An antibody Fv against conserved oligomeric Golgi complex subunit 7

A glutamate projecting from a helix, among mostly uncharged neighbours, was the most distinctive residue of this site on conserved oligomeric Golgi complex subunit 7 from flowering plants (Mesangiospermae). Every structure and every effect on binding here was predicted by computation, not measured.

Target sequence: SQVAEGATALFMEQLRGIHYITDRGAQQLAADIEYLNNVLSALSMPIPPFLSTFHACISTPRDQVRDLIKSDGGAQLDLPTAHLVSKIRRISLE

Starting design: VH: QVQLQESGPGLVKPSQTLSLTCSFSGFSLSTPVYEVGWIRQPSGKGLEWLAHINGRDNEYYNPSLKSRLTISKDTSKNQVSLKITSVTAADTAVYFCARGFFFFYQLDDWGQGTLVTVSS VL: DIQMTQSTSSLSASVGDRVTITCRASQDISNQVSWYQQKPGKAVKLLIYYATKKASGVPSRFSGSGSGTDYTLTISSLQQEDFATYFCLQGPLILLTFGQGTKLEIK

The predicted pose of the binder on its target:
């Protein structure tokens, strides 16, 4: 559990350091986050809102990201994280 | 407007397979963050989560029922199905489907539910 | 697995009362809790998500609070239409666990 918490924190720091990602890179990263989140769930560890939002925005097709963020469901997102991912993917929110 | 509707057989005999279908509109599982789940409620009792499936084909099952459950989707038809094998009277319940955001902790739109009775 | 406990199975109150319903998690869940209203003959409604945020269309009299393991749904001035059963739910949608429910009866 402490090892899982430490690994998760390091992974989130790596995500924060990304400056640009292609659409193919985004799909690979979505799969990596899904793997991590499944491990956390198996350990009965809550998934951090940063990872949930990062995954939501990174896994969504480029032309749907703006609509996702502006939807009623988008109110559930951590907006700073959503804006970070949009920036990394070079997606205009306005 | 998001809408979900359950359909099922109404009556199923013990030992048979119960098949349920959730038909929905207002969203699509081609959007990877959405998911559809199944929840049941026996008469006078609480809610029990059964399974869910998301737009990236991840399937999750209630561990106590996992060996009897199969969830599947047909994205082009906006449908999610659940099968429960080897049913008994304990499977008599109202069955609901609901939409959520994958890795978030809310089911923001629910169907009305469909009653399934397991009886000889 | 995380267990969610609603220690009160039923509660009676009058119109205008302030009502609180509690839910306890077996471990710290970092506000990853939602609250639902179930009325006879109607679809289940999401009221509160992420412990404190109101879902679209939910009347202002409903609020959520809490942190760590202890969470509360509050109805500030009870109305006749609030007769219902209330459930808490923990988790992202991977391994979902509902509380047992609290039935609110209006005198």
């Amino acid at each position: 559990s402490q090892v899982a918490e430490g690994a998760t924190a390091l992974f989130m720091e790596q995500l924060r350091g990304i400056h640009y990602i292609t659409d193919r890179g985004a799909q690979q990263l979505a799969a990596d986050i899904e793997y991590l989140n499944n491990v956390l769930s198996a350990l009965s560890m809550p998934i951090p809102p940063f990872l949930s939002t990062f995954h939501a925005c990174i896994s969504t097709p480029r032309d749907q990201v703006r609509d996702l963020i502006k939807s009623d469901g988008g109110a559930q997102l951590d907006l700073p994280t959503a804006h970070l991912v949009s920036k990394i993917r070079r997606i205009s929110l306005e | 407007q998001v809408q979900l509707q359950e359909s099922g057989p109404g009556l199923v005999k013990p030992s048979q397979t119960l098949s349920l279908t959730c038909s929905f509109s207002g969203f699509s599982l081609s959007t990877p963050v959405y998911e559809v789940g199944w929840i049941r409620q026996p008469s006078g009792k609480g809610l029990e989560w059964l399974a869910h499936i998301n737009g990236r084909d991840n399937e999750y099952y209630n561990p106590s029922l996992k060996s009897r459950l199969t969830i599947s989707k047909d994205t082009s038809k906006n449908q999610v199905s659940l099968k429960i094998t080897s049913v008994t009277a304990a499977d008599t319940a109202v069955y609901f489907c609901a939409r959520g955001f994958f890795f978030f902790y809310q089911l923001d739109d629910w169907g009305q539910g469909t009653l399934v009775t397991v009886s000889s | 697995d995380i267990q969610m406990t609603q220690s009160t199975s039923s509660l009676s109150a009058s119109v205008g009362d302030r009502v609180t319903i509690t839910c306890r998690a077996s471990q710290d869940i970092s506000n990853q809790v939602s609250w639902y209203q179930q009325k006879p003959g109607k679809a289940v409604k999401l009221l509160i998500y992420y412990a404190t945020k109101k879902a679209s269309g939910v009347p202002s009299r409903f609020s959520g609070s809490g942190s760590g393991t202890d969470y509360t749904l509050t109805i500030s001035s009870l109305q006749q239409e609030d007769f219902a059963t209330y459930f808490c739910l923990q988790g992202p949608l991977i391994l979902l666990t509902f509380g047992q429910g609290t039935k609110l009866e209006i005198k």

Numbering is sequential along each chain, not by an antibody scheme. Binder residues carry VH or VL, and unprefixed residues are the target's.

In the starting model, VH CDR-H3 laid phenylalanines against the target's helices, with VH CDR-H1 near S59 and VH CDR-H2 over that glutamate, E34. VL lay along the stretch from S44 to P49. Each variant was made from the baseline, the best design up to that point.

My read on VH F102I, in CDR-H3, was probably no real difference in predicted affinity. The phenylalanine had only grazed H55, whereas isoleucine packed against it. Elsewhere VL S30 gained P46, but other contacts went, including the packing of VH Y60 against N38. These changes may have cancelled out, and the baseline stayed.

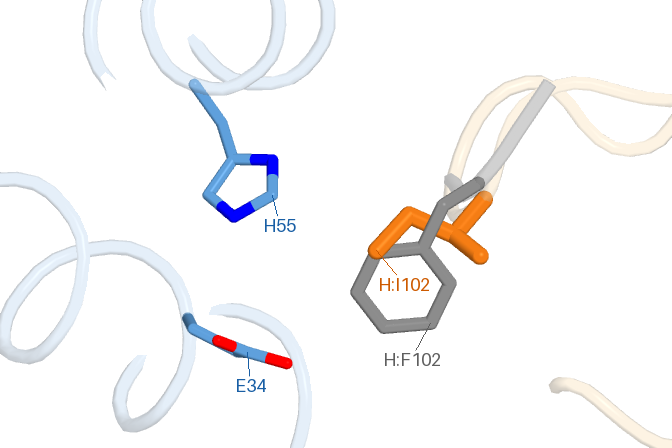
VH F102I beside target E34 and H55, with the old side chain gray, the new one orange and target residues blue. In every panel, a dashed line is a polar contact in that particular model; the text follows the consensus of the predictions, so the two can differ.

Carrying VH N58E, the modelled complex appeared far less stable than the baseline. This CDR-H2 asparagine had just brushed E34, and the variant had no reliable placement on the target. Repulsion between neighbouring carboxylates was a plausible cause.

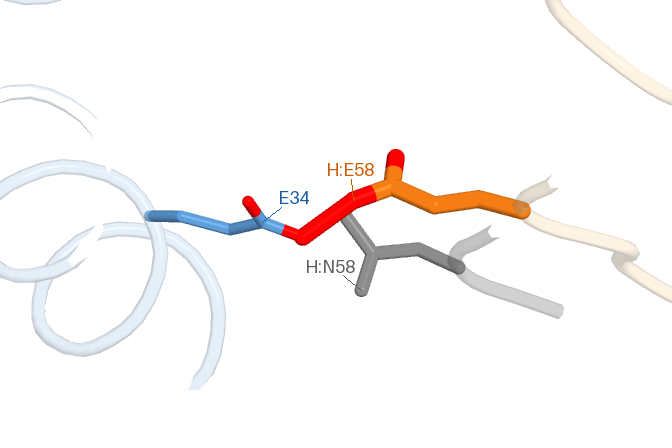
VH N58E beside target E34.

With VH P32G and VH R56N together, the variant was predicted to bind far more weakly. The proline had rested against S59 and P61, while the arginine hydrogen-bonded to target Q27 and formed a salt bridge with E34. Asparagine lacks both that reach and that charge, but no dependable complex emerged, and I could not apportion the blame.

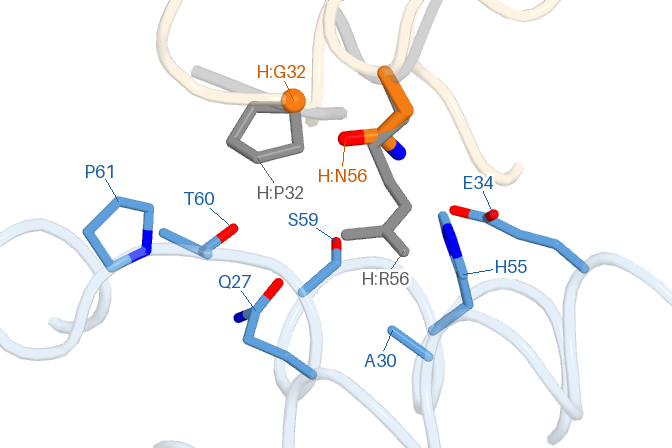
VH R56N and VH P32G laid onto the earlier pose, near target Q27, E34, S59 and P61.

Predicted affinity following VH P32L and VL S56Y turned out far lower. Leucine replaced the compact ring against S59 and P61, and tyrosine replaced a CDR-L2 serine that scarcely reached D72. Either larger side chain might have disturbed the fit, but the binding geometry was too uncertain to say.

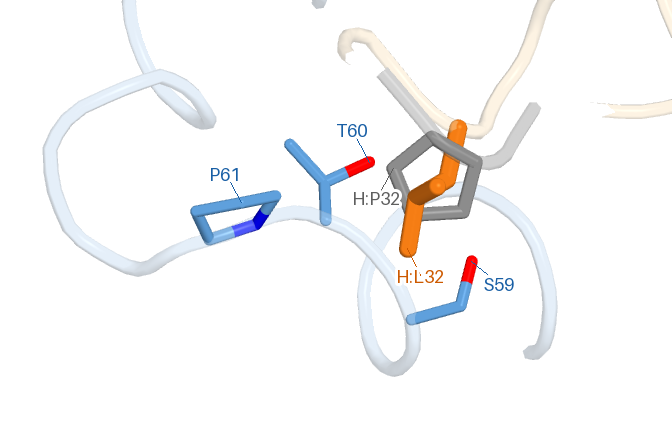
VH P32L laid onto the earlier pose, beside target S59, T60 and P61.

Next came VH Y60F with VL Y50S, and the result was a far looser binder in the prediction. The first mutation removed the hydroxyl from a tyrosine that hydrogen-bonded to N38, and the second removed a ring lying against P49. The Fv no longer docked convincingly, and either loss could have contributed.

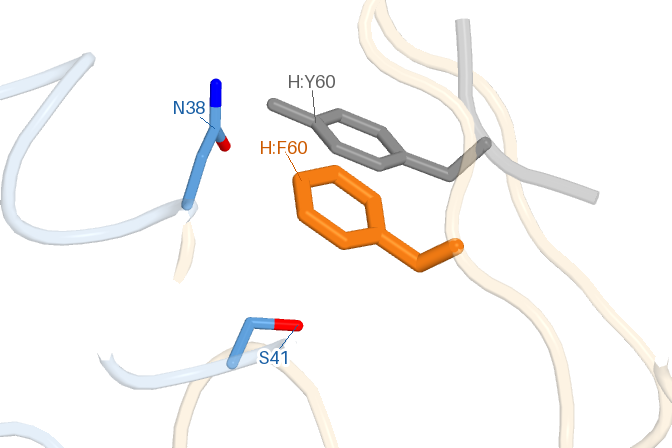
VH Y60F beside target N38 and S41.

I read VL Q32Y as a large loss in predicted affinity. This CDR-L1 glutamine had hydrogen-bonded to the backbone of I47. A rigid, bulky tyrosine probably could not meet that target loop in the same way, although there was no trustworthy pose to confirm it.

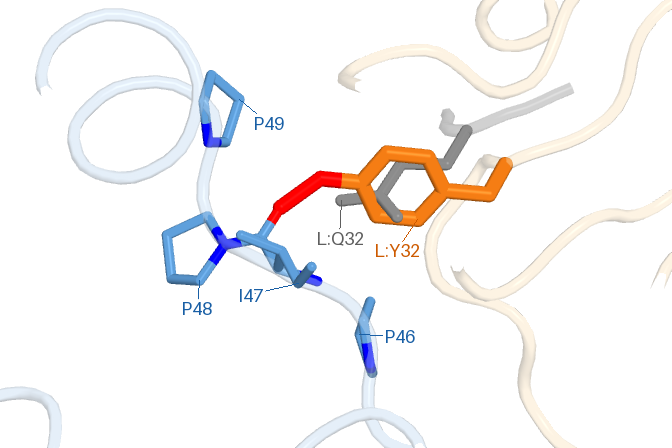
VL Q32Y beside target P46, I47, P48 and P49.

With VH V33A and VH D108I, the computed complex appeared more stable, and this became the baseline. In CDR-H1, alanine kept the valine's contact with A56 but gave up L68. In CDR-H3, the aspartate had skimmed Q76, and isoleucine made no consistent contact. The contacts did not explain the gain, and neither mutation was tested alone.

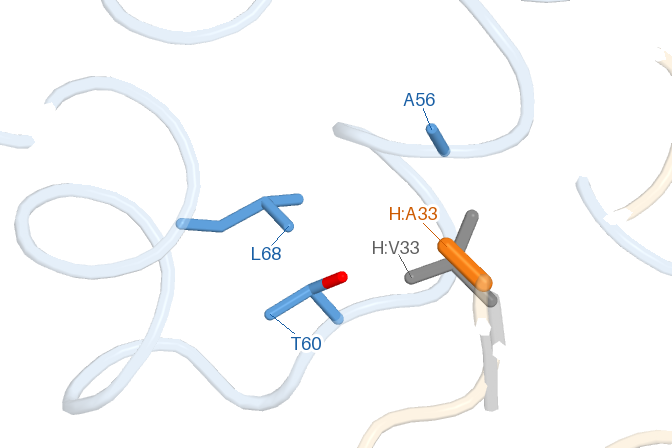
VH V33A beside target A56, T60 and L68.

Set against that new baseline, VH Y60D was predicted to bind more weakly. The tyrosine had both packed against N38 and hydrogen-bonded to it, whereas aspartate, presumably too short, held on to nothing. VL I94 also lost its contacts with N38 and S41.

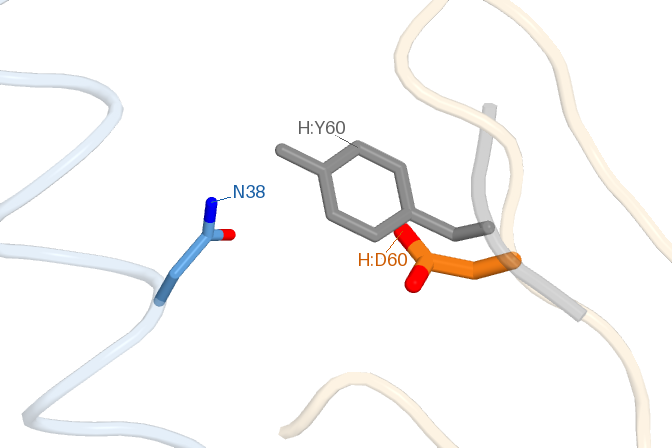
VH Y60D beside target N38.

Computed affinity after VL Y50G came out lower. In this baseline the CDR-L2 tyrosine had no persistent contact with the target, nor did glycine, so the contacts offered no explanation. The ring may have supported neighbouring loops.

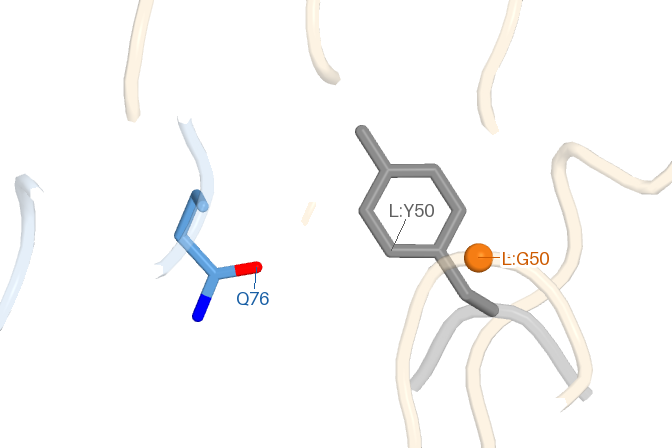
VL Y50G with target Q76.

When VH A33Y was evaluated, it gave a far looser binder in the model. Alanine had sat against A56, and with tyrosine no credible docking remained. Since valine had also been accommodated here, I inferred a space that accepted small side chains but not an aromatic ring.

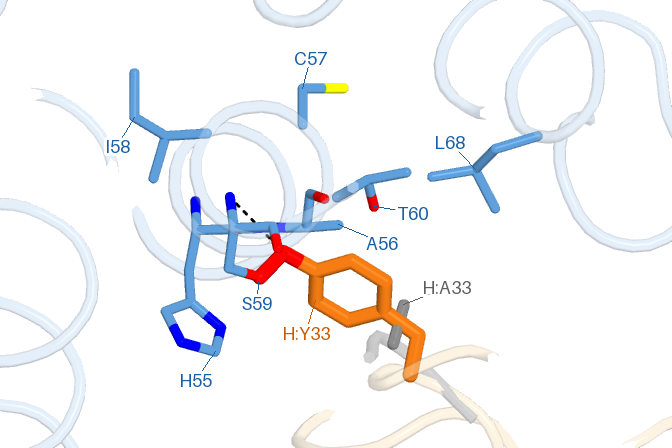
VH A33Y among target A56, S59, T60 and L68.

My read on VH F104Y was a loss in predicted affinity. The phenylalanine had nestled among S52, T53, Q76 and L77. Tyrosine kept S52 and L77 and added a hydrogen bond to the D78 backbone, but let go of T53 and Q76. The new bond apparently did not repay the lost packing and the cost of desolvating a hydroxyl.

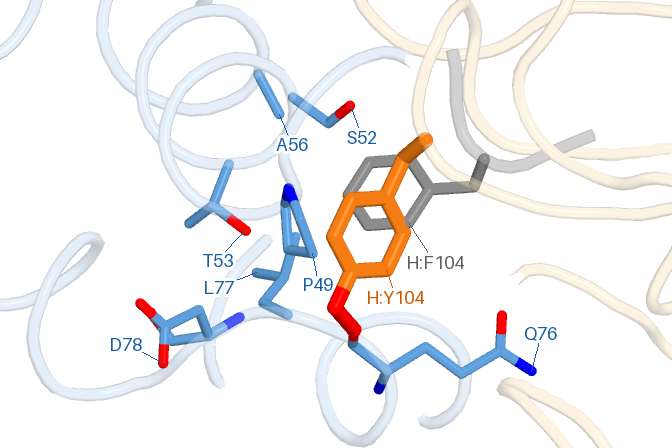
VH F104Y among target S52, T53, Q76, L77 and D78.

Carrying VH R56K and VL Y50D, the complex was modelled as less stable. Lysine preserved the salt bridge to E34 but lost the hydrogen bond to target Q27, and VH F103 and VH F104 each shed some packing. Neither residue at VL 50 engaged the target steadily. Charge alone may not have replaced arginine's branched head group, though removing the VL tyrosine had already been costly by itself.

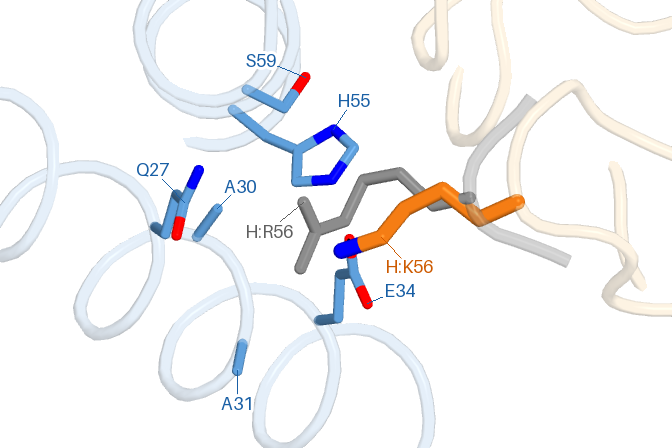
VH R56K beside target Q27, A30 and E34.

The variant with VH R56N and VH F104G was expected to bind far more weakly than the baseline. It removed both the salt bridge to E34 and the ring between S52 and L77, and found no settled position. Stripping separate anchors at once probably explained this, without showing which mattered more.

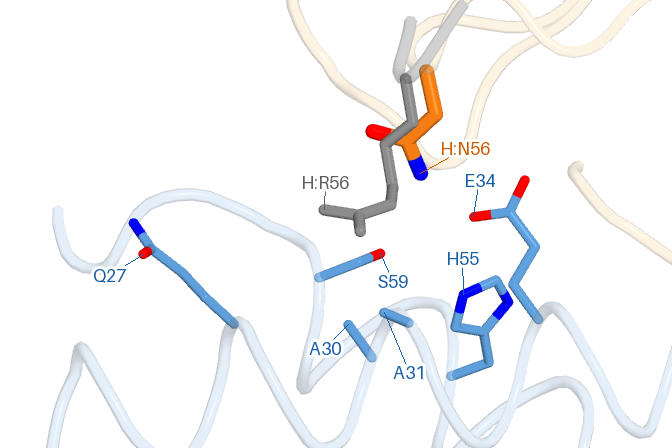
VH R56N beside target Q27, A30 and E34.

Predicted affinity following VH F103L turned out higher, and the mutation was carried forward. Leucine gave up the phenylalanine's contact with E34 but retained N37, I47, S52 and H55, along with the backbone hydrogen bond to S52. Nearby, VH Y105 gained a hydrogen bond to N37. The smaller, branched side chain may have seated the loop better between the helices.

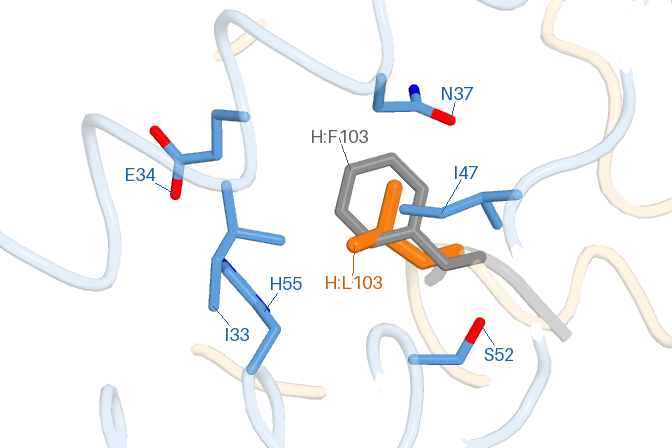
VH F103L among target E34, N37, I47, S52 and H55.

Then VH P32G was paired with VH Y105F, giving a tighter predicted binder and a new baseline. Glycine traded the proline's packing along S59, T60 and P61 for a backbone-to-backbone hydrogen bond with S59, while VH S30 gained a hydrogen bond to Q64 and VH T31 to T60. Phenylalanine at VH 105 gave up the bond to N37.

Glycine has the backbone NH and flexibility that proline lacks, which may have let CDR-H1 settle closer, but the pair shared the credit. In hindsight, VH R56N looked the likelier culprit when it had accompanied this glycine earlier.

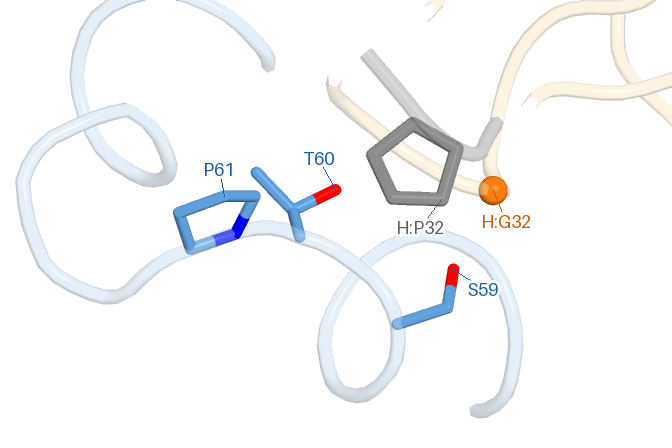
VH P32G beside target S59, T60 and P61.

I read VH N58F with VH F101Y as a large drop in computed affinity. The new phenylalanine kept the asparagine's contact with E34 and added Y35. Tyrosine at VH 101 held L68 and Q76 but lost G73 and L77, and the VH CDR-H1 hydrogen bonds to S59, T60 and Q64 disappeared. Added bulk at either position may have shifted the Fv.

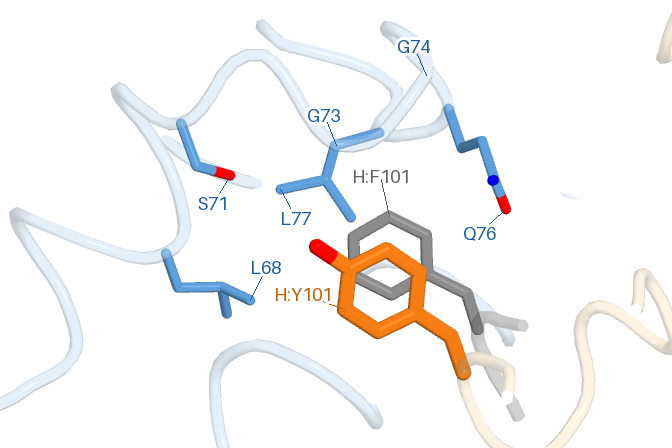
VH F101Y among target L68, G73, Q76 and L77.

With VH T31L and VH R56T, the predicted complex appeared far less stable. Leucine could not reproduce the threonine hydroxyl's bonding at T60, and a short, neutral residue at VH 56 was unlikely to span target Q27 and E34. No well-defined binding mode survived, and the two effects could not be separated.

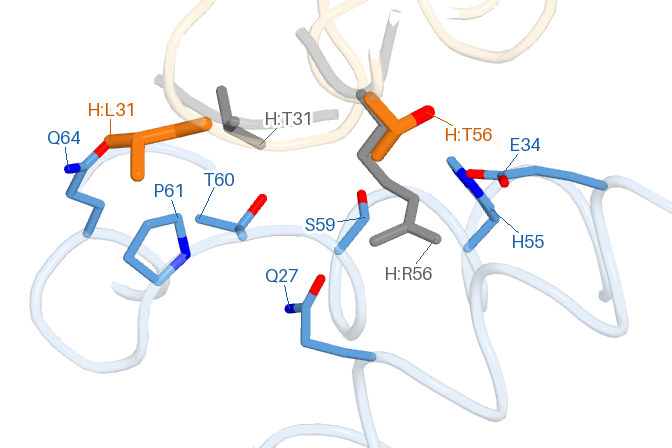
VH R56T and VH T31L laid onto the earlier pose, near target Q27, E34, T60 and Q64.

The best design overall carried VH P32G, VH V33A, VH F103L, VH Y105F and VH D108I, with VL unchanged. It was predicted to bind far better than the start, with a confidently modelled interface in which VH I108 now lay against Q76.

Final design: VH: QVQLQESGPGLVKPSQTLSLTCSFSGFSLSTGAYEVGWIRQPSGKGLEWLAHINGRDNEYYNPSLKSRLTISKDTSKNQVSLKITSVTAADTAVYFCARGFFLFFQLIDWGQGTLVTVSS VL: DIQMTQSTSSLSASVGDRVTITCRASQDISNQVSWYQQKPGKAVKLLIYYATKKASGVPSRFSGSGSGTDYTLTISSLQQEDFATYFCLQGPLILLTFGQGTKLEIK

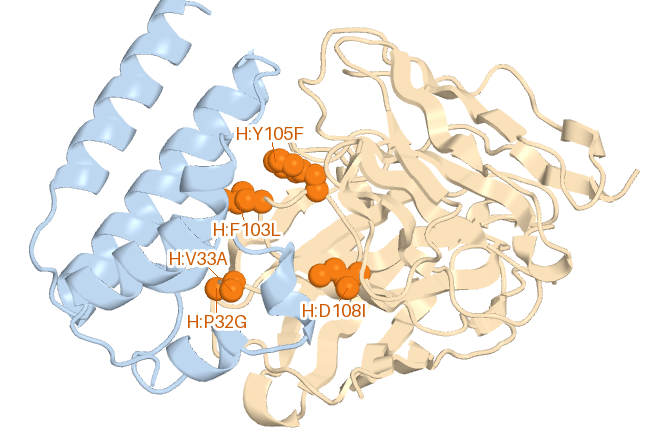
The whole final complex, with the target pale blue, the binder pale orange and side chains that differ from the start as orange spheres.

The predictions favored a hydrophobic CDR-H3 at the centre: VH F101 against L68 and L77, leucine at VH 103 between I47 and H55, and phenylalanine rather than tyrosine at VH 104. Around it they favored long polar side chains, with VH R56 spanning target Q27 and E34, VH Y60 reaching N38, and VL Q32 beside the P46 loop. Tyrosine was also preferred at VL 50, although its contact with P49 came and went. In CDR-H1, the best model had small residues, VH G32 and VH A33, whose backbone bonded to S59.

The changes to avoid, on these predictions, were acidic residues at VH 58 or VH 60 and tyrosine at VH 33 or VL 32. Every variant that replaced VH R56 also fared worse, though always alongside another mutation.